# Editing a minibinder against CheW

The target is the chemotaxis protein CheW from Eubacteriales.

Target sequence: MEANEEIIENKIDDLYMVFIINNQKYALSSKYIIEIIEMLPITKVPFLPNYMKGIINLRSTIIPVMDARMRFDMEPIAYNERTCIIIIENDSNKIGLIVDAVNEVINISPTQSMNMNSNNDESKENFIKGVSEINDEVQLILDCDSLMKIVEDIKNEINE

Starting binder: SNMSKEFVKRVEEQAELILAFIKQLFEGDESVTEEKKAKWLLRDVKEGYKDEDTEDAIALREKISELLEKGLTLDEAYNAIIEFVNN

A model of the two together, with the target as the first chain:
Amino acid sequence: MEANEEIIENKIDDLYMVFIINNQKYALSSKYIIEIIEMLPITKVPFLPNYMKGIINLRSTIIPVMDARMRFDMEPIAYNERTCIIIIENDSNKIGLIVDAVNEVINISPTQSMNMNSNNDESKENFIKGVSEINDEVQLILDCDSLMKIVEDIKNEINE
Amino acid sequence: SNMSKEFVKRVEEQAELILAFIKQLFEGDESVTEEKKAKWLLRDVKEGYKDEDTEDAIALREKISELLEKGLTLDEAYNAIIEFVNN
């Protein structure tokens, strides 16, 4: 029962939030998600990369926000009532990810997903670590830790 | 200087949020000097008005260029911006 041991180890990692960018379904592990909010006013910080739209003030916490379309080298769109910010955090960093829409939370067990080899080439900006097919629908599984490296890059640039 | 109320409000709101961002980003981190943090604030505020050719924006950019030479702390740089646009 090797599949049973993998399921036990990854139970909290098996919940994923499904979201939409450019009519494509993506998923990210719910373990990274703090909350999902509607758009807030964004203050530009000019020296950040163009896919970093700026910062928001969420209950006195200043959070940098990334436009997912621009980060994935897609054509940007005007924000609308479906546009959401997914607030994600790991041990070191917190960012907001601006997405076209949020769908649902689903369970994706390790046996239901296929890993994609990440080449770790940040110049290609590929933040997909896997793919799953649930109910005949495909979701691209986001590499949140890779996305959140931008915060460390910002810190290092100032320190230099 | 006698800058318009609208311009002053824009500068104050921008500078305050960028100040808070820098402080939060480096909370508890002694590896980044106050002078580097100050230069970040000053450059970001200046860059925000690079394409605005009003007399107020030109004066602000010129003042910030002067401040960049002074080796200010982060709080000193912020306070200098606020004082300049209000006086």

All structures and binding changes here come from a computational model that scores predicted interfaces, and none is measured.

## Candidate 1

Binder L17, in helix 1, rests against target I62. What does L17->F do?

Result: Predicted affinity is about the same, and the starting design is kept. The ring reaches target T43, I55, I56 and N57 as well as I62, so touching more residues does not by itself improve the score.

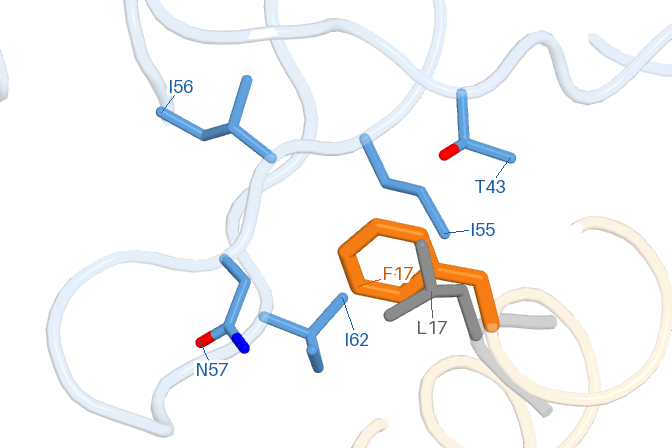
L17->F, with the old side chain in gray, the new one in orange, and target T43, I55, I56, N57 and I62 in blue. Here and below, any dashes link polar atoms that lie close in one sampled model; the text follows the consensus of the predictions, so the two can differ.

## Candidate 2

Binder F21, in helix 1, lies on target I55, I62 and P64. How does F21->D fare?

Result: It ranks far lower than the start and is dropped. The model cannot place this binder with confidence. A short, charged side chain is probably a poor substitute for a ring on this hydrophobic patch.

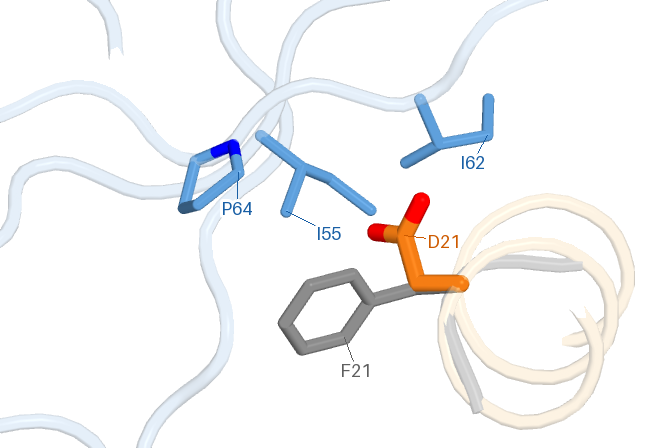
F21->D laid onto the earlier design's pose, beside target I55, I62 and P64.

## Candidate 3

Binder K36, in helix 2, hydrogen-bonds to the backbone of target N159, while binder F21 covers the hydrophobic patch. What follows from F21->D + K36->N?

Result: Predicted affinity falls sharply, so the start stays. The pose is again uncertain. F21->D alone causes a large loss, which leaves the effect of K36->N unknown.

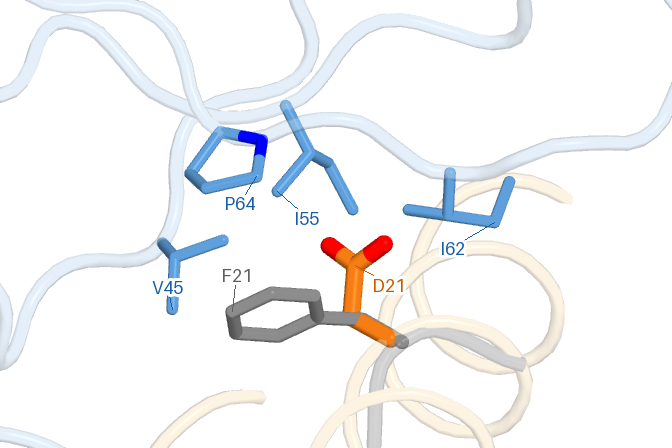
F21->D in this candidate, laid onto the earlier design's pose near target V45, I55, I62 and P64.

## Candidate 4

Binder V32 sits in a loop and only grazes target I158 and N159. Does V32->N change the ranking?

Result: The ranking hardly moves, and the edit is not kept. The asparagine hydrogen-bonds to target N159, perhaps gaining little over the bonds both could make with water.

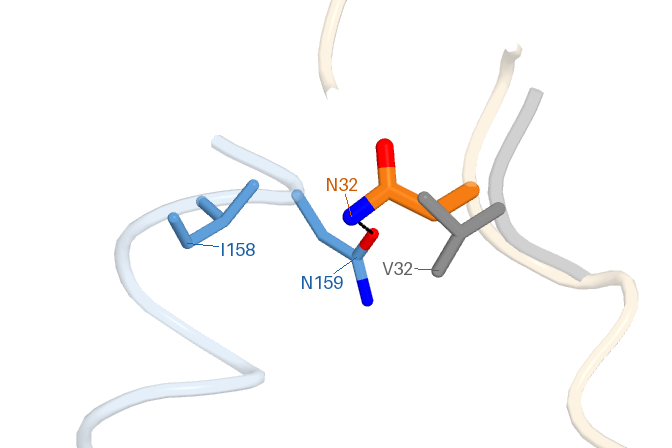
V32->N beside target I158 and N159.

## Candidate 5

Binder Q14, in helix 1, makes no consistent contact with the target. What happens with Q14->Y?

Result: Predicted affinity rises sharply, making this the best design so far. The tyrosine lies against target T43 and hydrogen-bonds to the backbone of target K44, likely anchoring the helix to that loop.

Elsewhere, binder F21 gains target V45, and the backbone of binder L25 bonds to target K155. Binder W40 loses target L48, while binder R43 and D44 lose their packing and backbone hydrogen bond, respectively, with target F47.

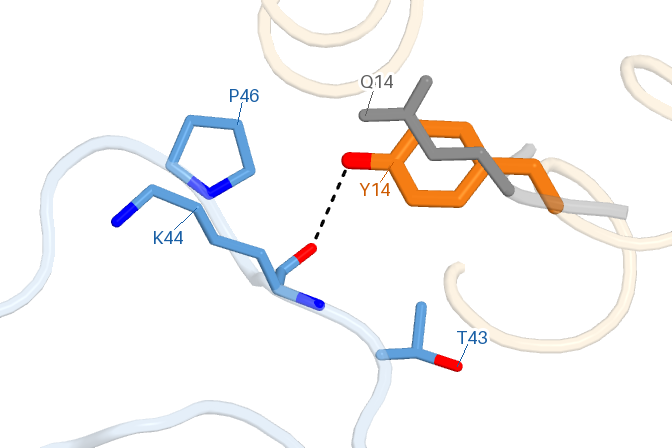
Q14->Y beside target T43, K44 and P46.

## Candidate 6

In helix 1, binder I18 brushes target V45 and I55, and binder F26 presses against target K155 and I158. How does I18->V + F26->Q compare?

Result: The pair is predicted to bind far worse than the best design so far and is discarded. Binder V18 has no lasting contact, and Q26 only skims target K155 and I158. Binder F21 loses target V45, although binder R43 regains target F47. Lost aromatic packing at position 26 is a plausible cause, but neither edit is tested alone.

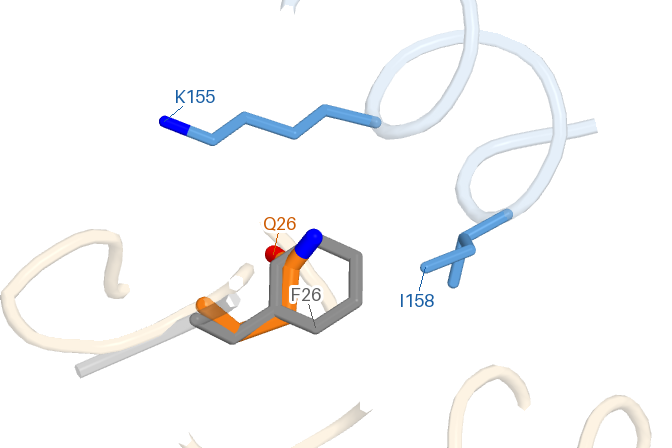
F26->Q beside target K155 and I158.

## Candidate 7

Binder Q24, in helix 1, touches target I62 and hydrogen-bonds to its backbone. What is the effect of Q24->V?

Result: This candidate is far inferior by the score, so Q24 stays. Valine scarcely reaches target I62, and its side chain cannot hydrogen-bond, which likely explains the loss. Binder Y14 also loses its bond to target K44, while binder I18 settles against target V45.

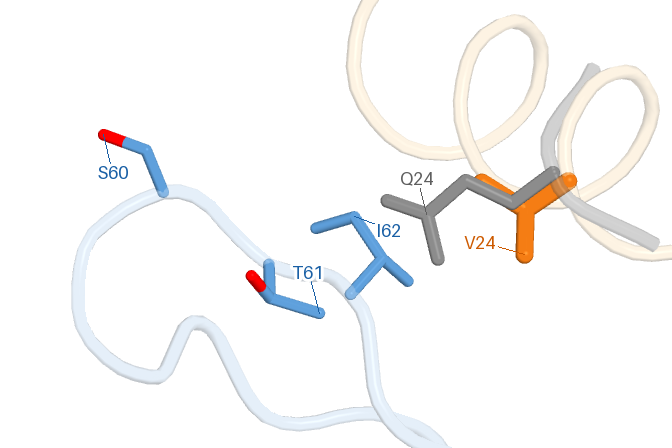
Q24->V beside target S60, T61 and I62.

## Candidate 8

Binder A20, in helix 1, contacts target I62, and binder D44, in helix 2, contacts target P46. Where does A20->L + D44->V rank?

Result: It ranks far higher, and both edits join Y14 in the best design so far. Binder L20 still meets target I62, while binder V44 covers target P46 and F47. Binder F21, W40 and R43 pick up target I154, V45 and F47, respectively. Binder F21 gives up target V45, and binder L25 loses its backbone bond to target K155.

Replacing a charge with a nonpolar group plausibly suits the target's hydrophobic loop, but the larger leucine may also contribute, and the credit cannot be divided.

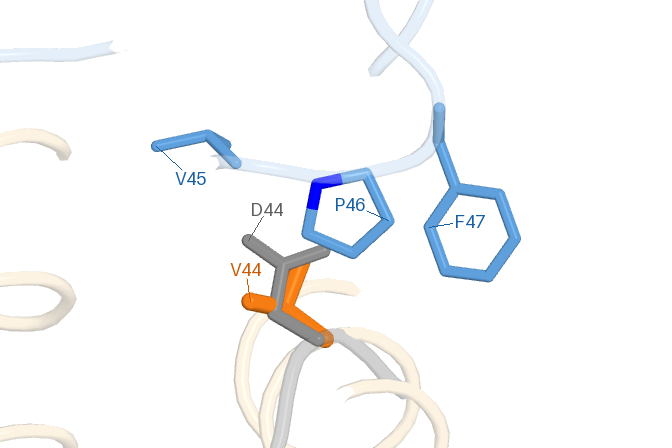
D44->V beside target V45, P46 and F47.

## Candidate 9

Binder L25, in helix 1, leans on target K155. What does L25->G do?

Result: Predicted affinity falls steeply, and L25 is retained. Glycine keeps no stable contact. It probably costs packing against the lysine's hydrocarbon stem and may also loosen the helix.

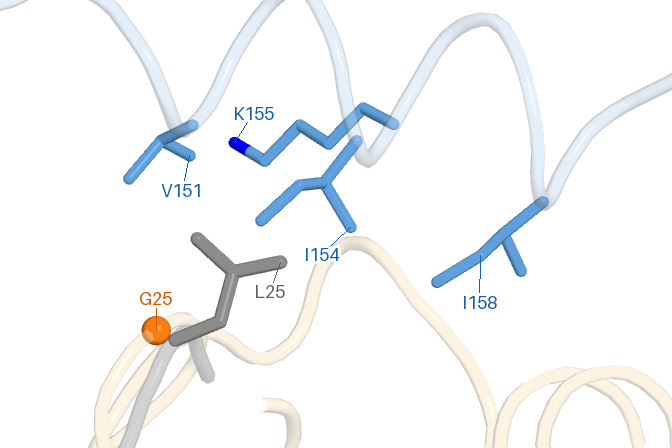
L25->G beside target V151, I154, K155 and I158.

## Candidate 10

Binder W40, in helix 2, touches target V45 and I158. How does W40->F fare?

Result: The two designs rank about level, so W40 stays. Phenylalanine reaches the same partners, suggesting that a smaller aromatic ring is enough here.

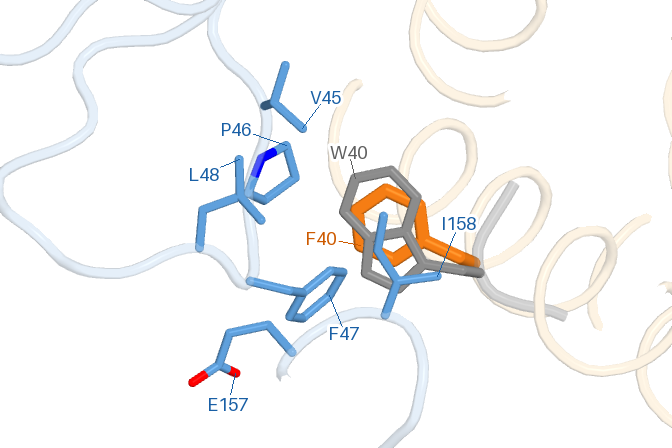
W40->F among target residues including V45, F47 and I158.

## Candidate 11

Binder Y14 rests on target T43 and bonds to the backbone of target K44. What follows from Y14->R?

Result: The candidate is predicted to bind far worse and is set aside. Arginine keeps the hydrogen bond but loses target T43. Contacts also shuffle around target I154, K155 and N159, with binder F21 and L25 losing partners. Since both glutamine and arginine rank well below tyrosine, the ring's packing likely matters.

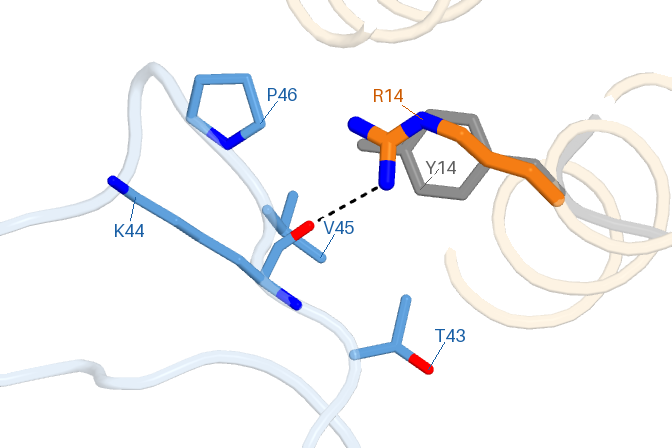
Y14->R beside target T43, K44, V45 and P46.

## Candidate 12

In helix 2, binder R43 contacts target F47, and binder E47 contacts target P46 and F47. What happens with R43->V + E47->L?

Result: Predicted affinity falls, and neither edit is carried forward. Both positions keep their partners, and binder L17 gains target N57, so the contacts do not explain the loss.

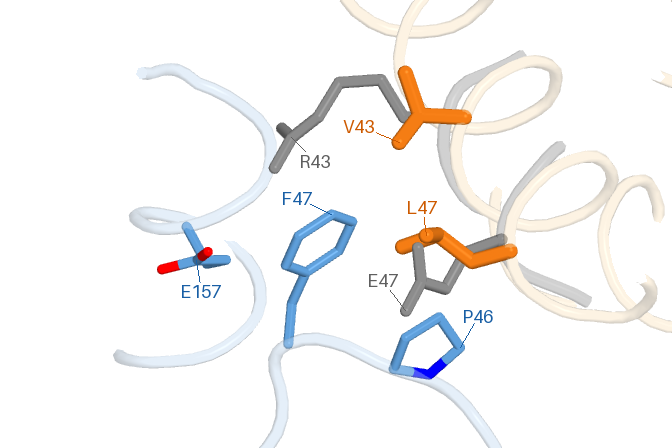
R43->V + E47->L beside target P46, F47 and E157.

## Candidate 13

Binder E47 lies against target P46 and F47. How does E47->F compare?

Result: Predicted binding is essentially unchanged, so the glutamate remains. The ring meets the same target residues and apparently offers no advantage there.

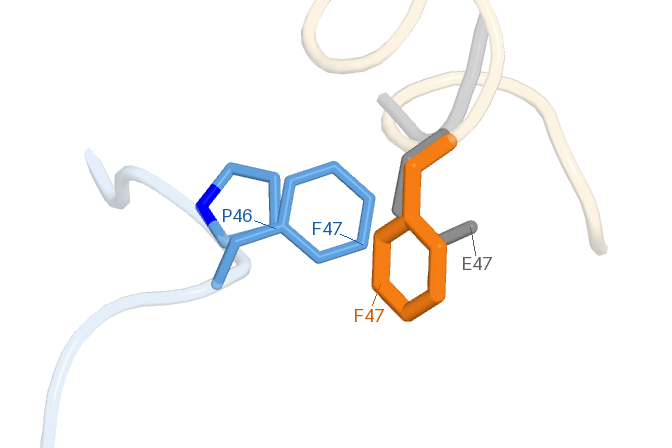
Binder edit E47->F beside target P46 and F47.

## Candidate 14

Binder F21 now touches target I55, I62, P64 and I154. What is the effect of F21->W?

Result: This candidate is superior by the score and becomes the best design so far. Tryptophan keeps those partners and adds target V45, while binder L17 gains target N57. The larger ring probably fills the hydrophobic patch more fully, consistent with aspartate's poor showing here.

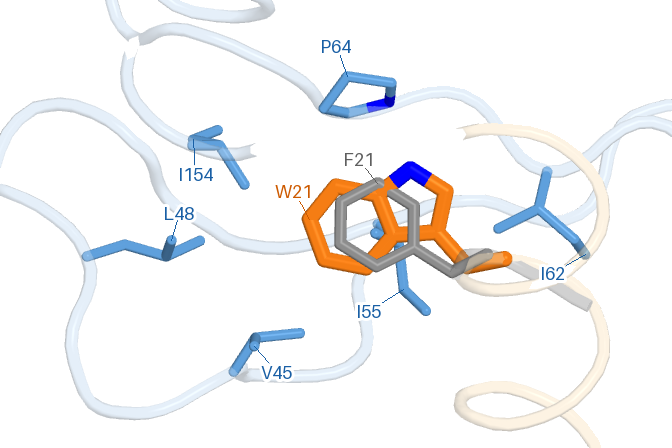
F21->W beside target V45, L48, I55, I62, P64 and I154.

## Candidate 15

Binder Q24 now lies along target T61 and I62, still bonding to the latter's backbone. Where does Q24->N rank?

Result: It ranks lower, and Q24 is kept. Asparagine makes only glancing contact with target I62, and binder L17 loses target N57. Taken with the valine result, this suggests that the position needs both an amide and enough length to reach the backbone.

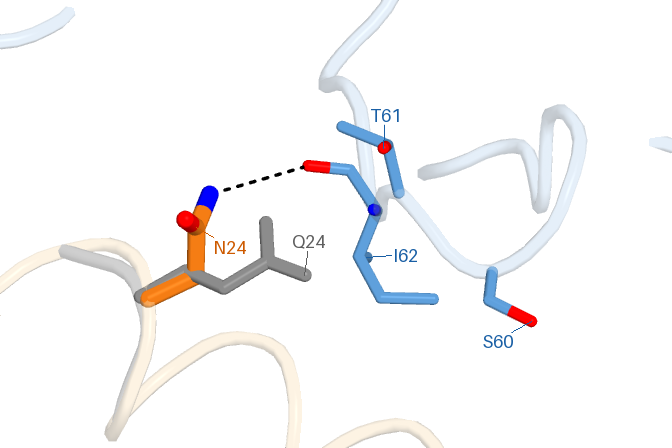
Q24->N beside target S60, T61 and I62.

## Candidate 16

Binder S31, in a loop, lightly touches target N159. What does S31->T do?

Result: Predicted affinity holds about steady, and the edit is not adopted. Threonine's contact is just as faint, which may be why it matters little, although the backbone of binder L25 regains its bond to target K155.

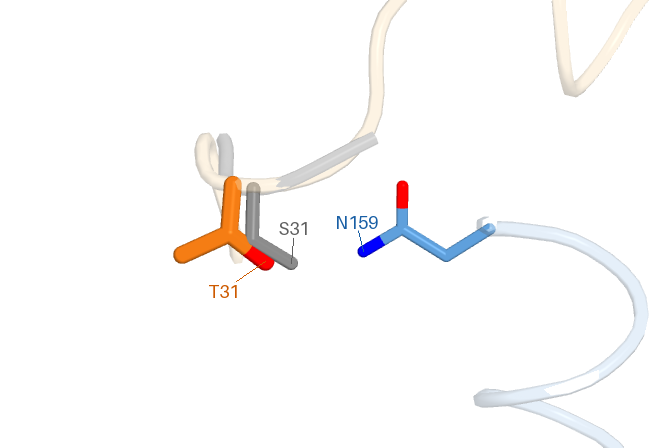
S31->T beside target N159.

## What CheW wants from a binder

The best design overall is candidate 14, carrying Q14->Y + A20->L + F21->W + D44->V. It is predicted to bind far better than the start, and its interface is modelled with confidence.

Final binder: SNMSKEFVKRVEEYAELILLWIKQLFEGDESVTEEKKAKWLLRVVKEGYKDEDTEDAIALREKISELLEKGLTLDEAYNAIIEFVNN

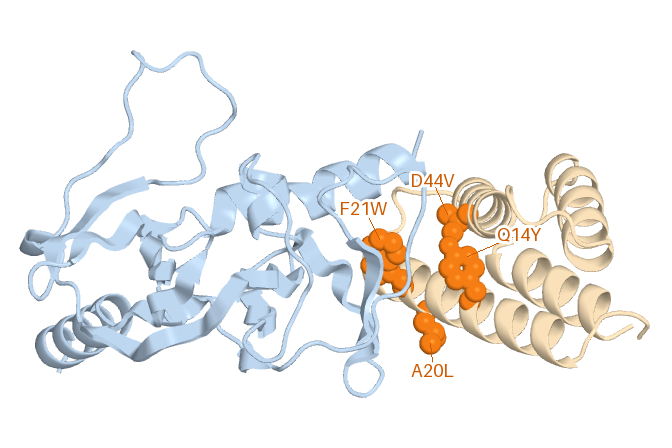
The final complex, with the target in pale blue, the binder in pale orange, and side chains that differ from the start as orange spheres.

On binder helix 1, the predictions favor a large aromatic at position 21, with tryptophan the best tried, over target V45, I55, I62, P64 and I154. They favor tyrosine at 14 against target T43 and K44, and glutamine at 24 to reach the backbone of target I62. Bulky nonpolar side chains at 25 and 26 suit target K155 and I158, though the evidence for 26 comes from a paired edit.

On helix 2, tryptophan and phenylalanine score alike at 40. Valine at 44, facing target P46 and F47, is favored together with leucine at 20 in helix 1. Binder R43 and E47 line the same target loop. The final model also has hydrogen bonding from binder K36 to target N159 and a salt bridge from binder D29 to target K155, neither tested in isolation.

The predictions argue against aspartate at 21, arginine at 14, shorter side chains at 24 and glycine at 25, as well as the pairs I18->V + F26->Q and R43->V + E47->L. The single edits tried at 17, 31, 32 and 47 make little predicted difference, even where they add contacts.